A lysine stands out from a helical surface otherwise rich in glutamates and small hydrophobic patches. It belongs to the target, the small subunit of exodeoxyribonuclease 7 from Chloroflexota, and the binder modelled against it was an antibody Fv. All structures and changes in binding described here were calculated from predicted interfaces, and none was measured.

Target sequence: MSDINELSFEDAYAELEAIVLKLESGELSLEESVALFERGRRLSEHCQTLLDQAELRVSRLTDDGRLEPMN

Starting antibody: VH: QVQLQQPGADLVRPGVSVKLSCKASGYTFTSSDMNWVKQRPGQGLEWIGMIDIPYDLLRLSQKFKDKATLTVDKSSSTAYMQLSSPTSEDSAVYYCARFYYRKLALDYWGQGTLVTVSA VL: DIVLTQSPASLTVSLGQRATISCRASKSYSSFGFKFMEWYQQKPGQPPKLLIYRDSRLASGIPARFSGSGSRTDFTLTINPVEADDVATYYCQQDRIVGATFGGGTKLEIK

This is the structural model for those sequences.
């Protein structure tokens, strides 16, 4: 039901930071590390998607007060 | 409102395993870790262990490796800790506390369950 | 493993004065520049309450008269000025992300 795609940027980024810290602990098994790495990868992709969406909106707002898509 | 609901007390016979619950509400249960902490009467806080809820990653302190078992039920947003083979040394208040990723800290605690192991 | 040593074990101060509580770790822990010393307040019959996280950040709703400082192995909680509501036991905690350790506690009383 709920998954990564519903997370805000701030929540996704916070979880990604926690995953990185857990991976760096040196206390995880290989199986645990693979699972966290895969979720970290999905969180990173989601964060990138949200950044791309924000960049597009900023692009629309900065051009002399016009709000038009660029071709 | 973040809440961690724990039963107030549990009276336990020696040697009979007990399972303590911690029901979470008011936040996304799977965006956090759950920790368990022991406090004997008049004593300090002892960390028992944690479970990383998104990944079921379990860590227990060495003192509790053969005493405590941590599990979660994601569908009911409930964390559990089972104490095996209780003795009088296990009589204490047991807290659950969430580890919130935005703070990297135990920012909300349950009210605790007082476990009394009768002789 | 890390051992946290709190001092003093108990402390008596007058209202309006400064209280200083020390926590020393047996070794340093830091990752990506994050510091992981937390401070908690506990009143009788209540669960601990987060005061300070990441060494020096105030938790939500905590008054600015509480402050945390320190580095490497030596950390301090300061309460200035002390008010009557501050009578409690204070615990430091070092969080290693996959484990945690608490200090032995410091009991604060008002003279």
């Amino acid at each position: 039901m709920s998954d990564i795609n519903e997370l805000s940027f701030e929540d996704a980024y916070a979880e990604l930071e926690a995953i990185v810290l857990k991976l760096e602990s040196g206390e995880l098994s290989l199986e645990e590390s693979v699972a966290l790495f895969e979720r970290g990868r999905r969180l990173s992709e989601h964060c990138q998607t949200l950044l791309d969406q924000a960049e597009l909106r900023v692009s629309r707002l900065t051009d002399d007060g016009r709000l038009e898509p660029m071709n | 409102q973040v809440q961690l609901q724990q039963p107030g007390a549990d009276l336990v016979r020696p040697g009979v395993s007990v399972k303590l619950s911690c029901k979470a509400s008011g936040y996304t249960f799977t965006s956090s870790d759950m920790n368990w902490v022991k406090q004997r009467p008049g004593q300090g806080l002892e960390w028992i262990g944690m479970i990383d809820i998104p990944y079921d990653l379990l860590r227990l302190s060495q003192k509790f490796k053969d005493k405590a078992t941590l599990t979660v039920d994601k569908s009911s947003s409930t964390a559990y800790m089972q104490l095996s083979s209780p003795t009088s040394e296990d009589s204490a208040v047991y807290y659950c506390a969430r580890f919130y990723y935005r703070k990297l800290a135990l920012d909300y605690w349950g009210q605790g369950t007082l476990v009394t192991v009768s002789a | 493993d890390i051992v946290l040593t709190q001092s003093p074990a108990s402390l008596t101060v007058s209202l309006g004065q400064r209280a200083t509580i020390s926590c020393r770790a047996s070794k340093s822990y830091s990752s990506f520049g994050f510091k992981f010393m937390e401070w908690y307040q506990q009143k009788p019959g209540q669960p601990p309450k987060l005061l300070i996280y990441r060494d020096s950040r105030l938790a939500s709703g905590i008054p600015a008269r509480f402050s945390g400082s320190g580095s490497r192995t030596d950390f301090t909680l300061t309460i200035n000025p002390v008010e009557a509501d501050d009578v409690a036991t204070y615990y430091c905690q070092q969080d290693r992300i996959v484990g945690a350790t608490f200090g032995g506690g410091t009991k604060l009383e008002i003279k």

Numbering runs sequentially along each chain rather than by an antibody scheme, and residues without a chain label are the target's. The lysine, K22, formed salt bridges with heavy-chain D33 and D52. Each variant was compared with the reference, the best design so far, which at first was the starting antibody.

The first variant combined heavy-chain L57->Y, in CDR-H2, with heavy-chain Y100->K, in CDR-H3. The leucine had rested against L28 and E32, while the tyrosine only grazed D11. The calculation strongly disfavored the pair. No reliable binding geometry emerged, so neither edit could be singled out.

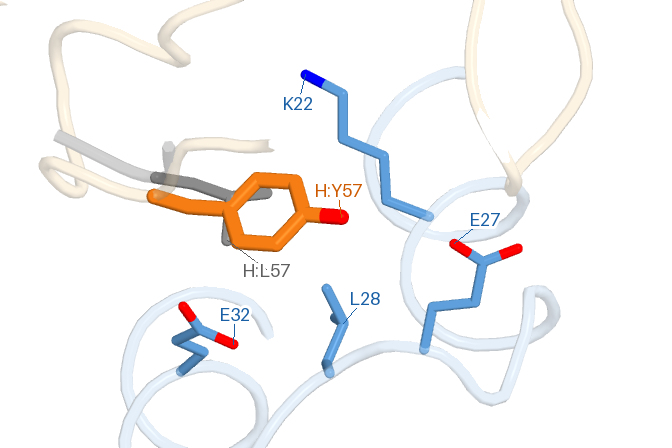
Heavy-chain L57->Y overlaid on the reference pose near K22, E27, L28 and E32, with the old side chain gray, the new one orange and target residues blue. In every panel, a dashed line is a polar contact in that particular model; a bond that most other predictions lack is treated as absent in the text.

Light-chain S31->G changed a CDR-L1 residue with no lasting target contact, and light-chain R96->H replaced a CDR-L3 arginine paired with E27. Together they were predicted to destabilize the complex. Neither new residue engaged the target, and light-chain F32 and F36 let go of E24 and L21. Histidine is short and mostly neutral, and glycine may have loosened its loop.

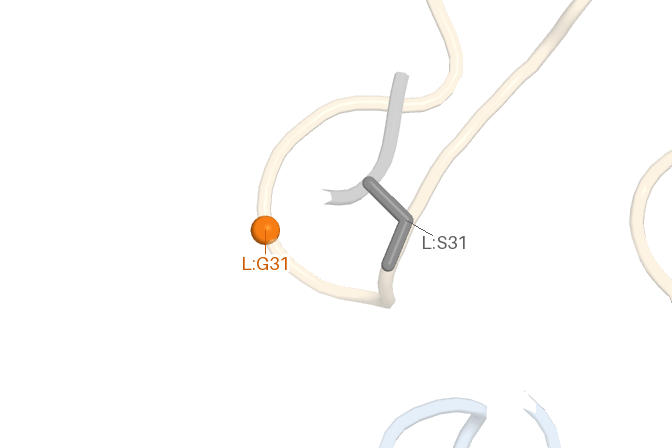
Light-chain S31->G, with the old binder overlaid on the new pose and no target residue close enough to draw.

Next came heavy-chain R59->Y with light-chain R96->L and I97->R. The heavy-chain arginine had bonded to the E27 backbone and paired with E32, the light-chain arginine had paired with E27, and the isoleucine had covered L21 and K22. The predicted destabilization was large, and the antibody could not be placed with confidence. Withdrawing positive charge from the glutamates while adding it beside K22 was a plausible cause.

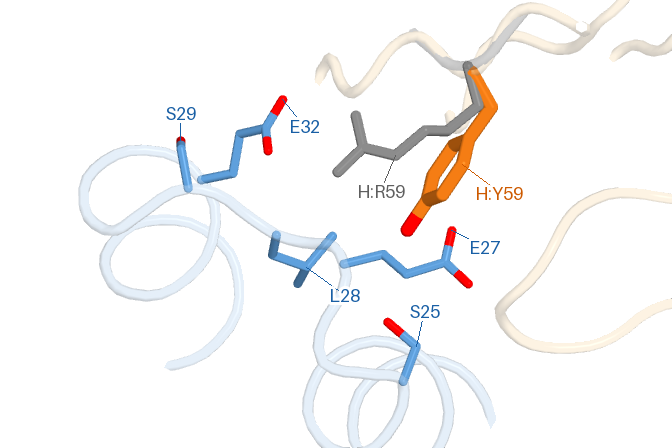
Heavy-chain R59->Y overlaid on the reference pose near E27, L28 and E32.

Heavy-chain Y55->E and Y101->G removed two aromatic rings. The first had lain against I19, L36 and R39, also hydrogen bonding to R39, and the second had covered A14, E15 and A18. This variant was heavily disfavored. Its pose was unresolved, perhaps because neither glutamate nor glycine could replace the lost nonpolar surface.

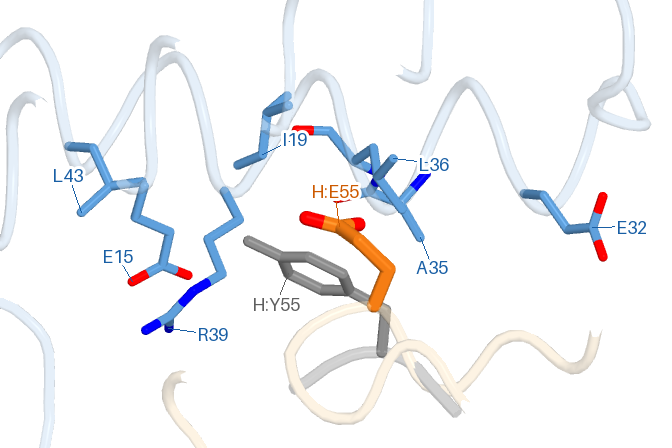
Heavy-chain Y55->E overlaid on the reference pose near I19, L36 and R39.

Heavy-chain Y101->H and R102->Y were joined by light-chain I97->L. These altered, respectively, the ring over A14, E15 and A18, an arginine that paired with D11 and touched A14, and the contact with L21 and K22. The calculation predicted a much less stable complex. It gave no dependable pose to inspect, though tyrosine could not have supplied the charge that matched D11.

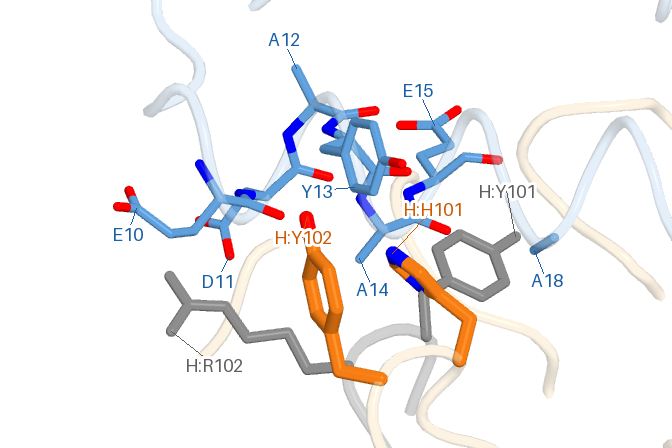
Heavy-chain R102->Y and Y101->H overlaid on the reference pose near D11, A14, E15 and A18.

Another variant paired heavy-chain R102->Y, at the D11 and A14 contact, with heavy-chain L57->F, beside L28 and E32. It was disfavored by the calculation. The phenylalanine kept the leucine's partners and reached L36, and new contacts appeared elsewhere with L7, E15 and A35. However, the tyrosine retained only A14, and light-chain F36 left L21. The added contacts apparently did not repay these losses.

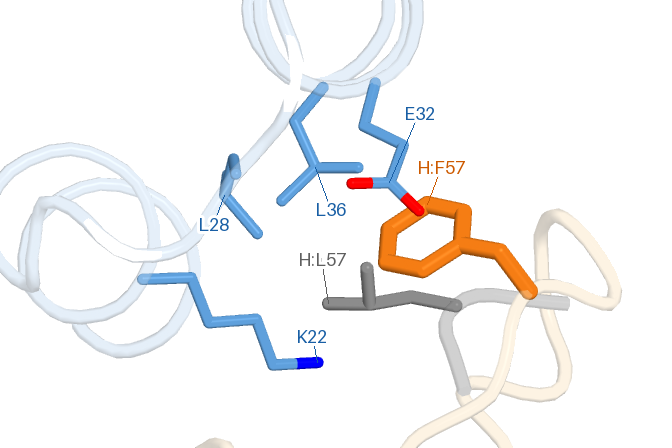
Heavy-chain L57->F with K22, L28, E32 and L36.

Heavy-chain Y55->M came with light-chain F32->G and V98->E. The tyrosine had contacted I19, L36 and R39, the phenylalanine E24, and the valine K22 and E27. The set was predicted to destabilize the complex greatly. No trustworthy arrangement was found, but lost aromatic packing and a new negative charge near E27 were both possible reasons.

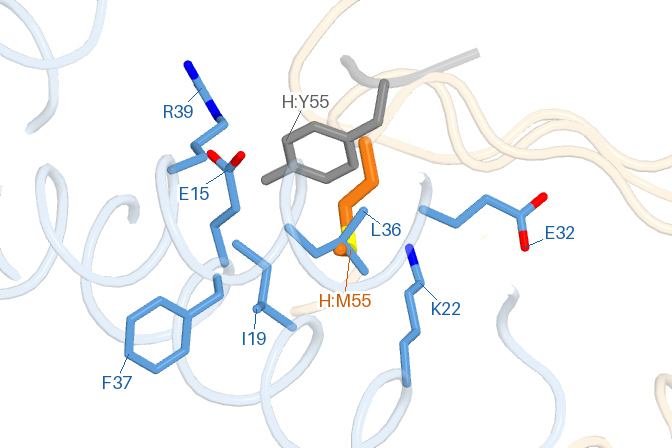
Heavy-chain Y55->M overlaid on the reference pose near I19, L36 and R39.

Heavy-chain R59->E reversed the charge facing E27 and E32, while heavy-chain Y101->W enlarged the ring on A14, E15 and A18. The calculation weighed heavily against them, and the binding mode became uncertain. The glutamate would probably have been repelled by its acidic neighbors, which left the tolerance for tryptophan unknown.

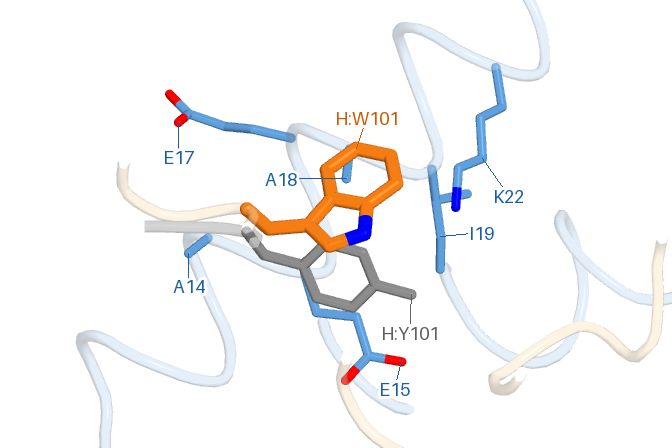
Heavy-chain Y101->W overlaid on the reference pose near A14, E15 and A18.

Heavy-chain L57->I reshaped the side chain against L28 and E32, and light-chain F32->L trimmed the one against E24. The pair was predicted to stabilize the complex and became the reference. The isoleucine lay against E32 and L36, the leucine only brushed E24, and light-chain F36 lost L21. Heavy-chain Y101 gained a hydrogen bond to K22, suggesting that a small change in packing had seated the antibody better around the lysine.

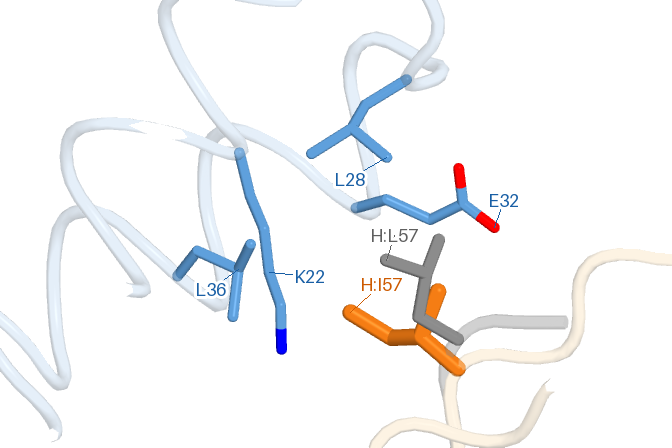
Heavy-chain L57->I with K22, L28, E32 and L36.

On this new reference, heavy-chain S31->M, D33->E and R59->I were made together. The serine had skimmed D11, the aspartate had paired with K22, and the arginine had bonded to the E27 backbone. The variant was sharply disfavored, and its placement was unreliable. Isoleucine's side chain cannot donate that hydrogen bond, and the longer glutamate may have fitted K22 poorly.

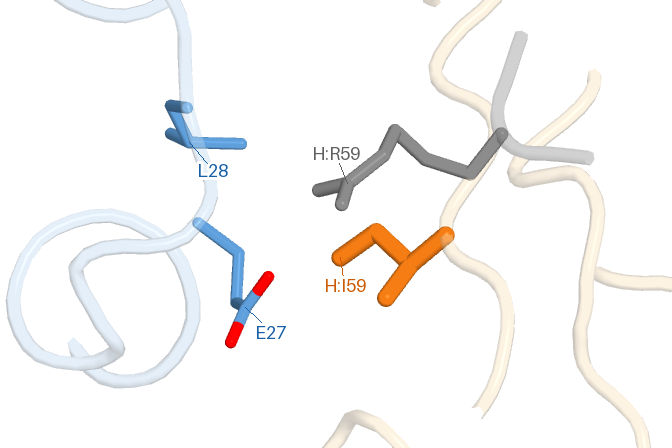
Heavy-chain R59->I with E27 and L28.

Heavy-chain R102->K kept a positive charge at the D11 salt bridge, and light-chain G99->S added a side chain where there had been no steady contact. A large destabilization was predicted. The lysine still paired with D11 and also touched E10 and A14, while the serine grazed E27 and light-chain R96 lost its salt bridge there. These contacts did not explain so large a penalty.

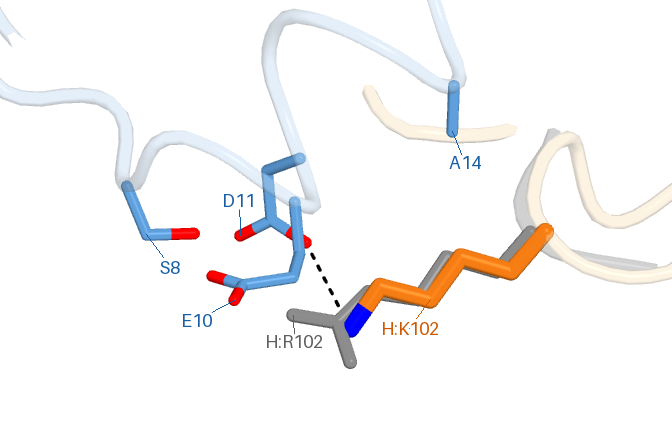
Heavy-chain R102->K with S8, E10, D11 and A14.

Heavy-chain Y55->D, heavy-chain I57->L and light-chain G33->E followed. The tyrosine had been lying against M1, A35, L36 and R39, the isoleucine against E32 and L36, and the glycine against nothing consistently. The calculation strongly disfavored the combination. The pose shifted, the leucine returned to L28 and E32, the glutamate found no partner, and heavy-chain Y101 lost its bond to K22. The aspartate touched L36 and paired with R39 but sat near E15, so repulsion and reduced packing may have outweighed the new salt bridge.

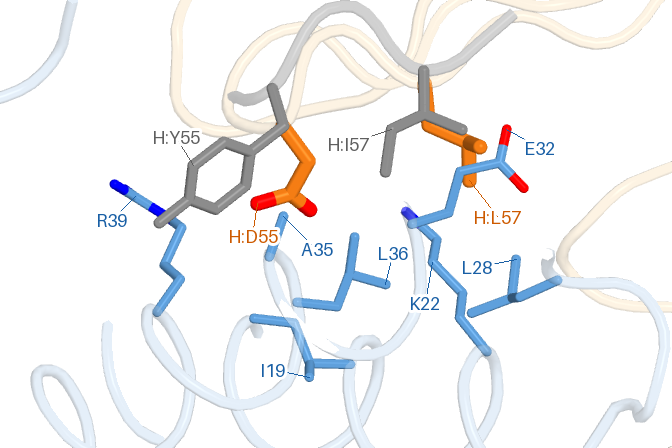
Heavy-chain Y55->D and I57->L with L28, E32, A35, L36 and R39.

Heavy-chain I57->L, at the E32 and L36 contact, was then combined with light-chain R96->L, at the E27 salt bridge. The complex was predicted to be far less stable. The heavy-chain leucine again traded L36 for L28, and the light-chain leucine made no lasting contact. The bond from heavy-chain Y101 to K22 vanished in both reversions to leucine, hinting that the isoleucine supported it.

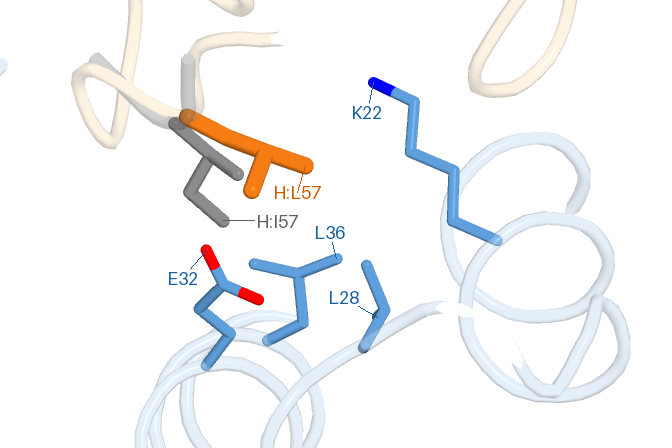
Heavy-chain I57->L with K22, L28, E32 and L36.

Heavy-chain P54->L and L58->K were made with light-chain I97->P. The proline had touched R39, the leucine had no regular partner, and the isoleucine had covered A18, L21 and K22. The calculation favored this variant, and it became the reference. The new leucine reached M1 as well as R39, the lysine stayed clear of the target, and the new proline held L21 and K22. Light-chain S31 gained a hydrogen bond to E24, and light-chain L32 settled on E17 and V20. This repacking may have outweighed the loss of light-chain F34 from L21 and of light-chain R96 from E27, although no edit could be credited alone.

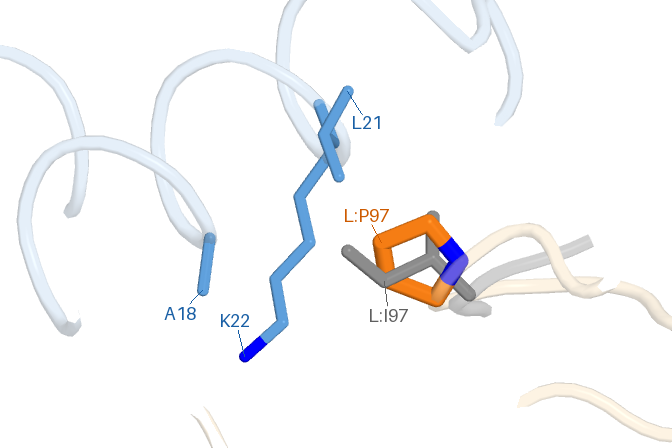
Light-chain I97->P with A18, L21 and K22.

Heavy-chain Y55->L replaced the ring on A35, L36 and R39, and light-chain S31->K replaced the serine bonded to E24. These edits were predicted to destabilize the complex. The leucine kept only L36, and the lysine scarcely reached E24. Heavy-chain Y101 lost its bond to K22, and light-chain L32 left E17 and V20. Light-chain R54 and R96 gained salt bridges to E17 and E27, which seemingly could not compensate.

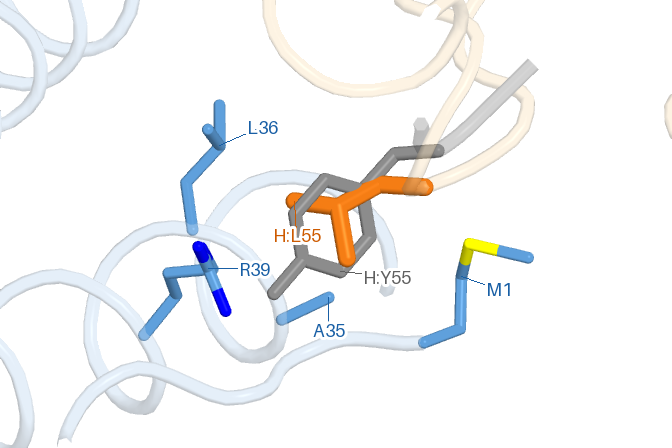
Heavy-chain Y55->L with M1, A35, L36 and R39.

Light-chain Y29->F, F34->W and P97->R changed residues that had, in turn, brushed L21, brushed E17, and rested on L21 and K22. The variant was strongly disfavored. The phenylalanine made no steady contact, while the tryptophan spread over E17, V20 and L21 as light-chain L32 and F36 lost packing there. Light-chain R54 paired with E17. The new arginine lay against K22 and S25, where repulsion from the lysine probably contributed to the penalty.

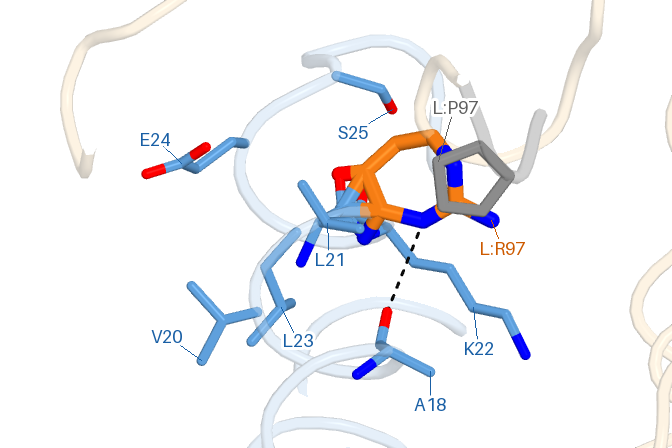
Light-chain P97->R with L21, K22 and S25.

The best design overall therefore carried heavy-chain P54->L, L57->I and L58->K with light-chain F32->L and I97->P. It was predicted to form a much more stable complex than the starting antibody, with moderate confidence in the modelled interface.

Final antibody: VH: QVQLQQPGADLVRPGVSVKLSCKASGYTFTSSDMNWVKQRPGQGLEWIGMIDILYDIKRLSQKFKDKATLTVDKSSSTAYMQLSSPTSEDSAVYYCARFYYRKLALDYWGQGTLVTVSA VL: DIVLTQSPASLTVSLGQRATISCRASKSYSSLGFKFMEWYQQKPGQPPKLLIYRDSRLASGIPARFSGSGSRTDFTLTINPVEADDVATYYCQQDRPVGATFGGGTKLEIK

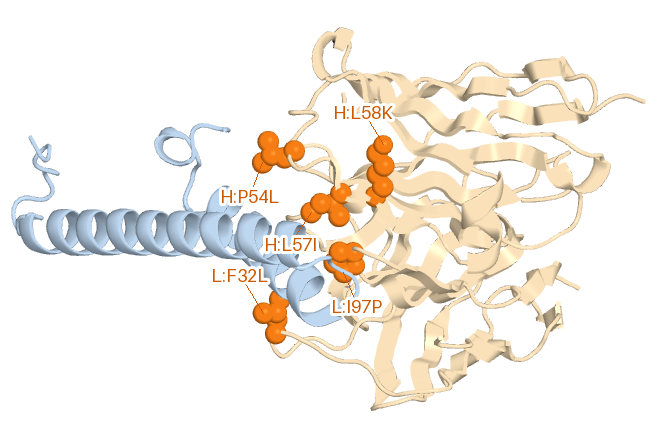
The final complex, with the target pale blue, the antibody pale orange and side chains that differ from the start as orange spheres.

For this target, the predictions favor surrounding K22 with the carboxylates of heavy-chain D33 and D52 and a hydrogen bond from heavy-chain Y101, whose ring covers A14, E15 and A18. They favor arginines at heavy-chain 59, facing E27 and E32, and at heavy-chain 102, facing D11. The salt bridge from light-chain R96 appears more dispensable.

The nonpolar patches are best served in these models by tyrosine at heavy-chain 55, over A35, L36 and R39, flanked by leucine at 54 and isoleucine at 57. Around L21, they suit heavy-chain L104 and light-chain L32, F36 and P97, with the small, polar light-chain S31 bonding to E24. Because edits came in groups, each preference remains an inference. The calculations argue against positive charge beside K22, negative charge near E15, E27 or E32, and giving up close packing for an extra salt bridge.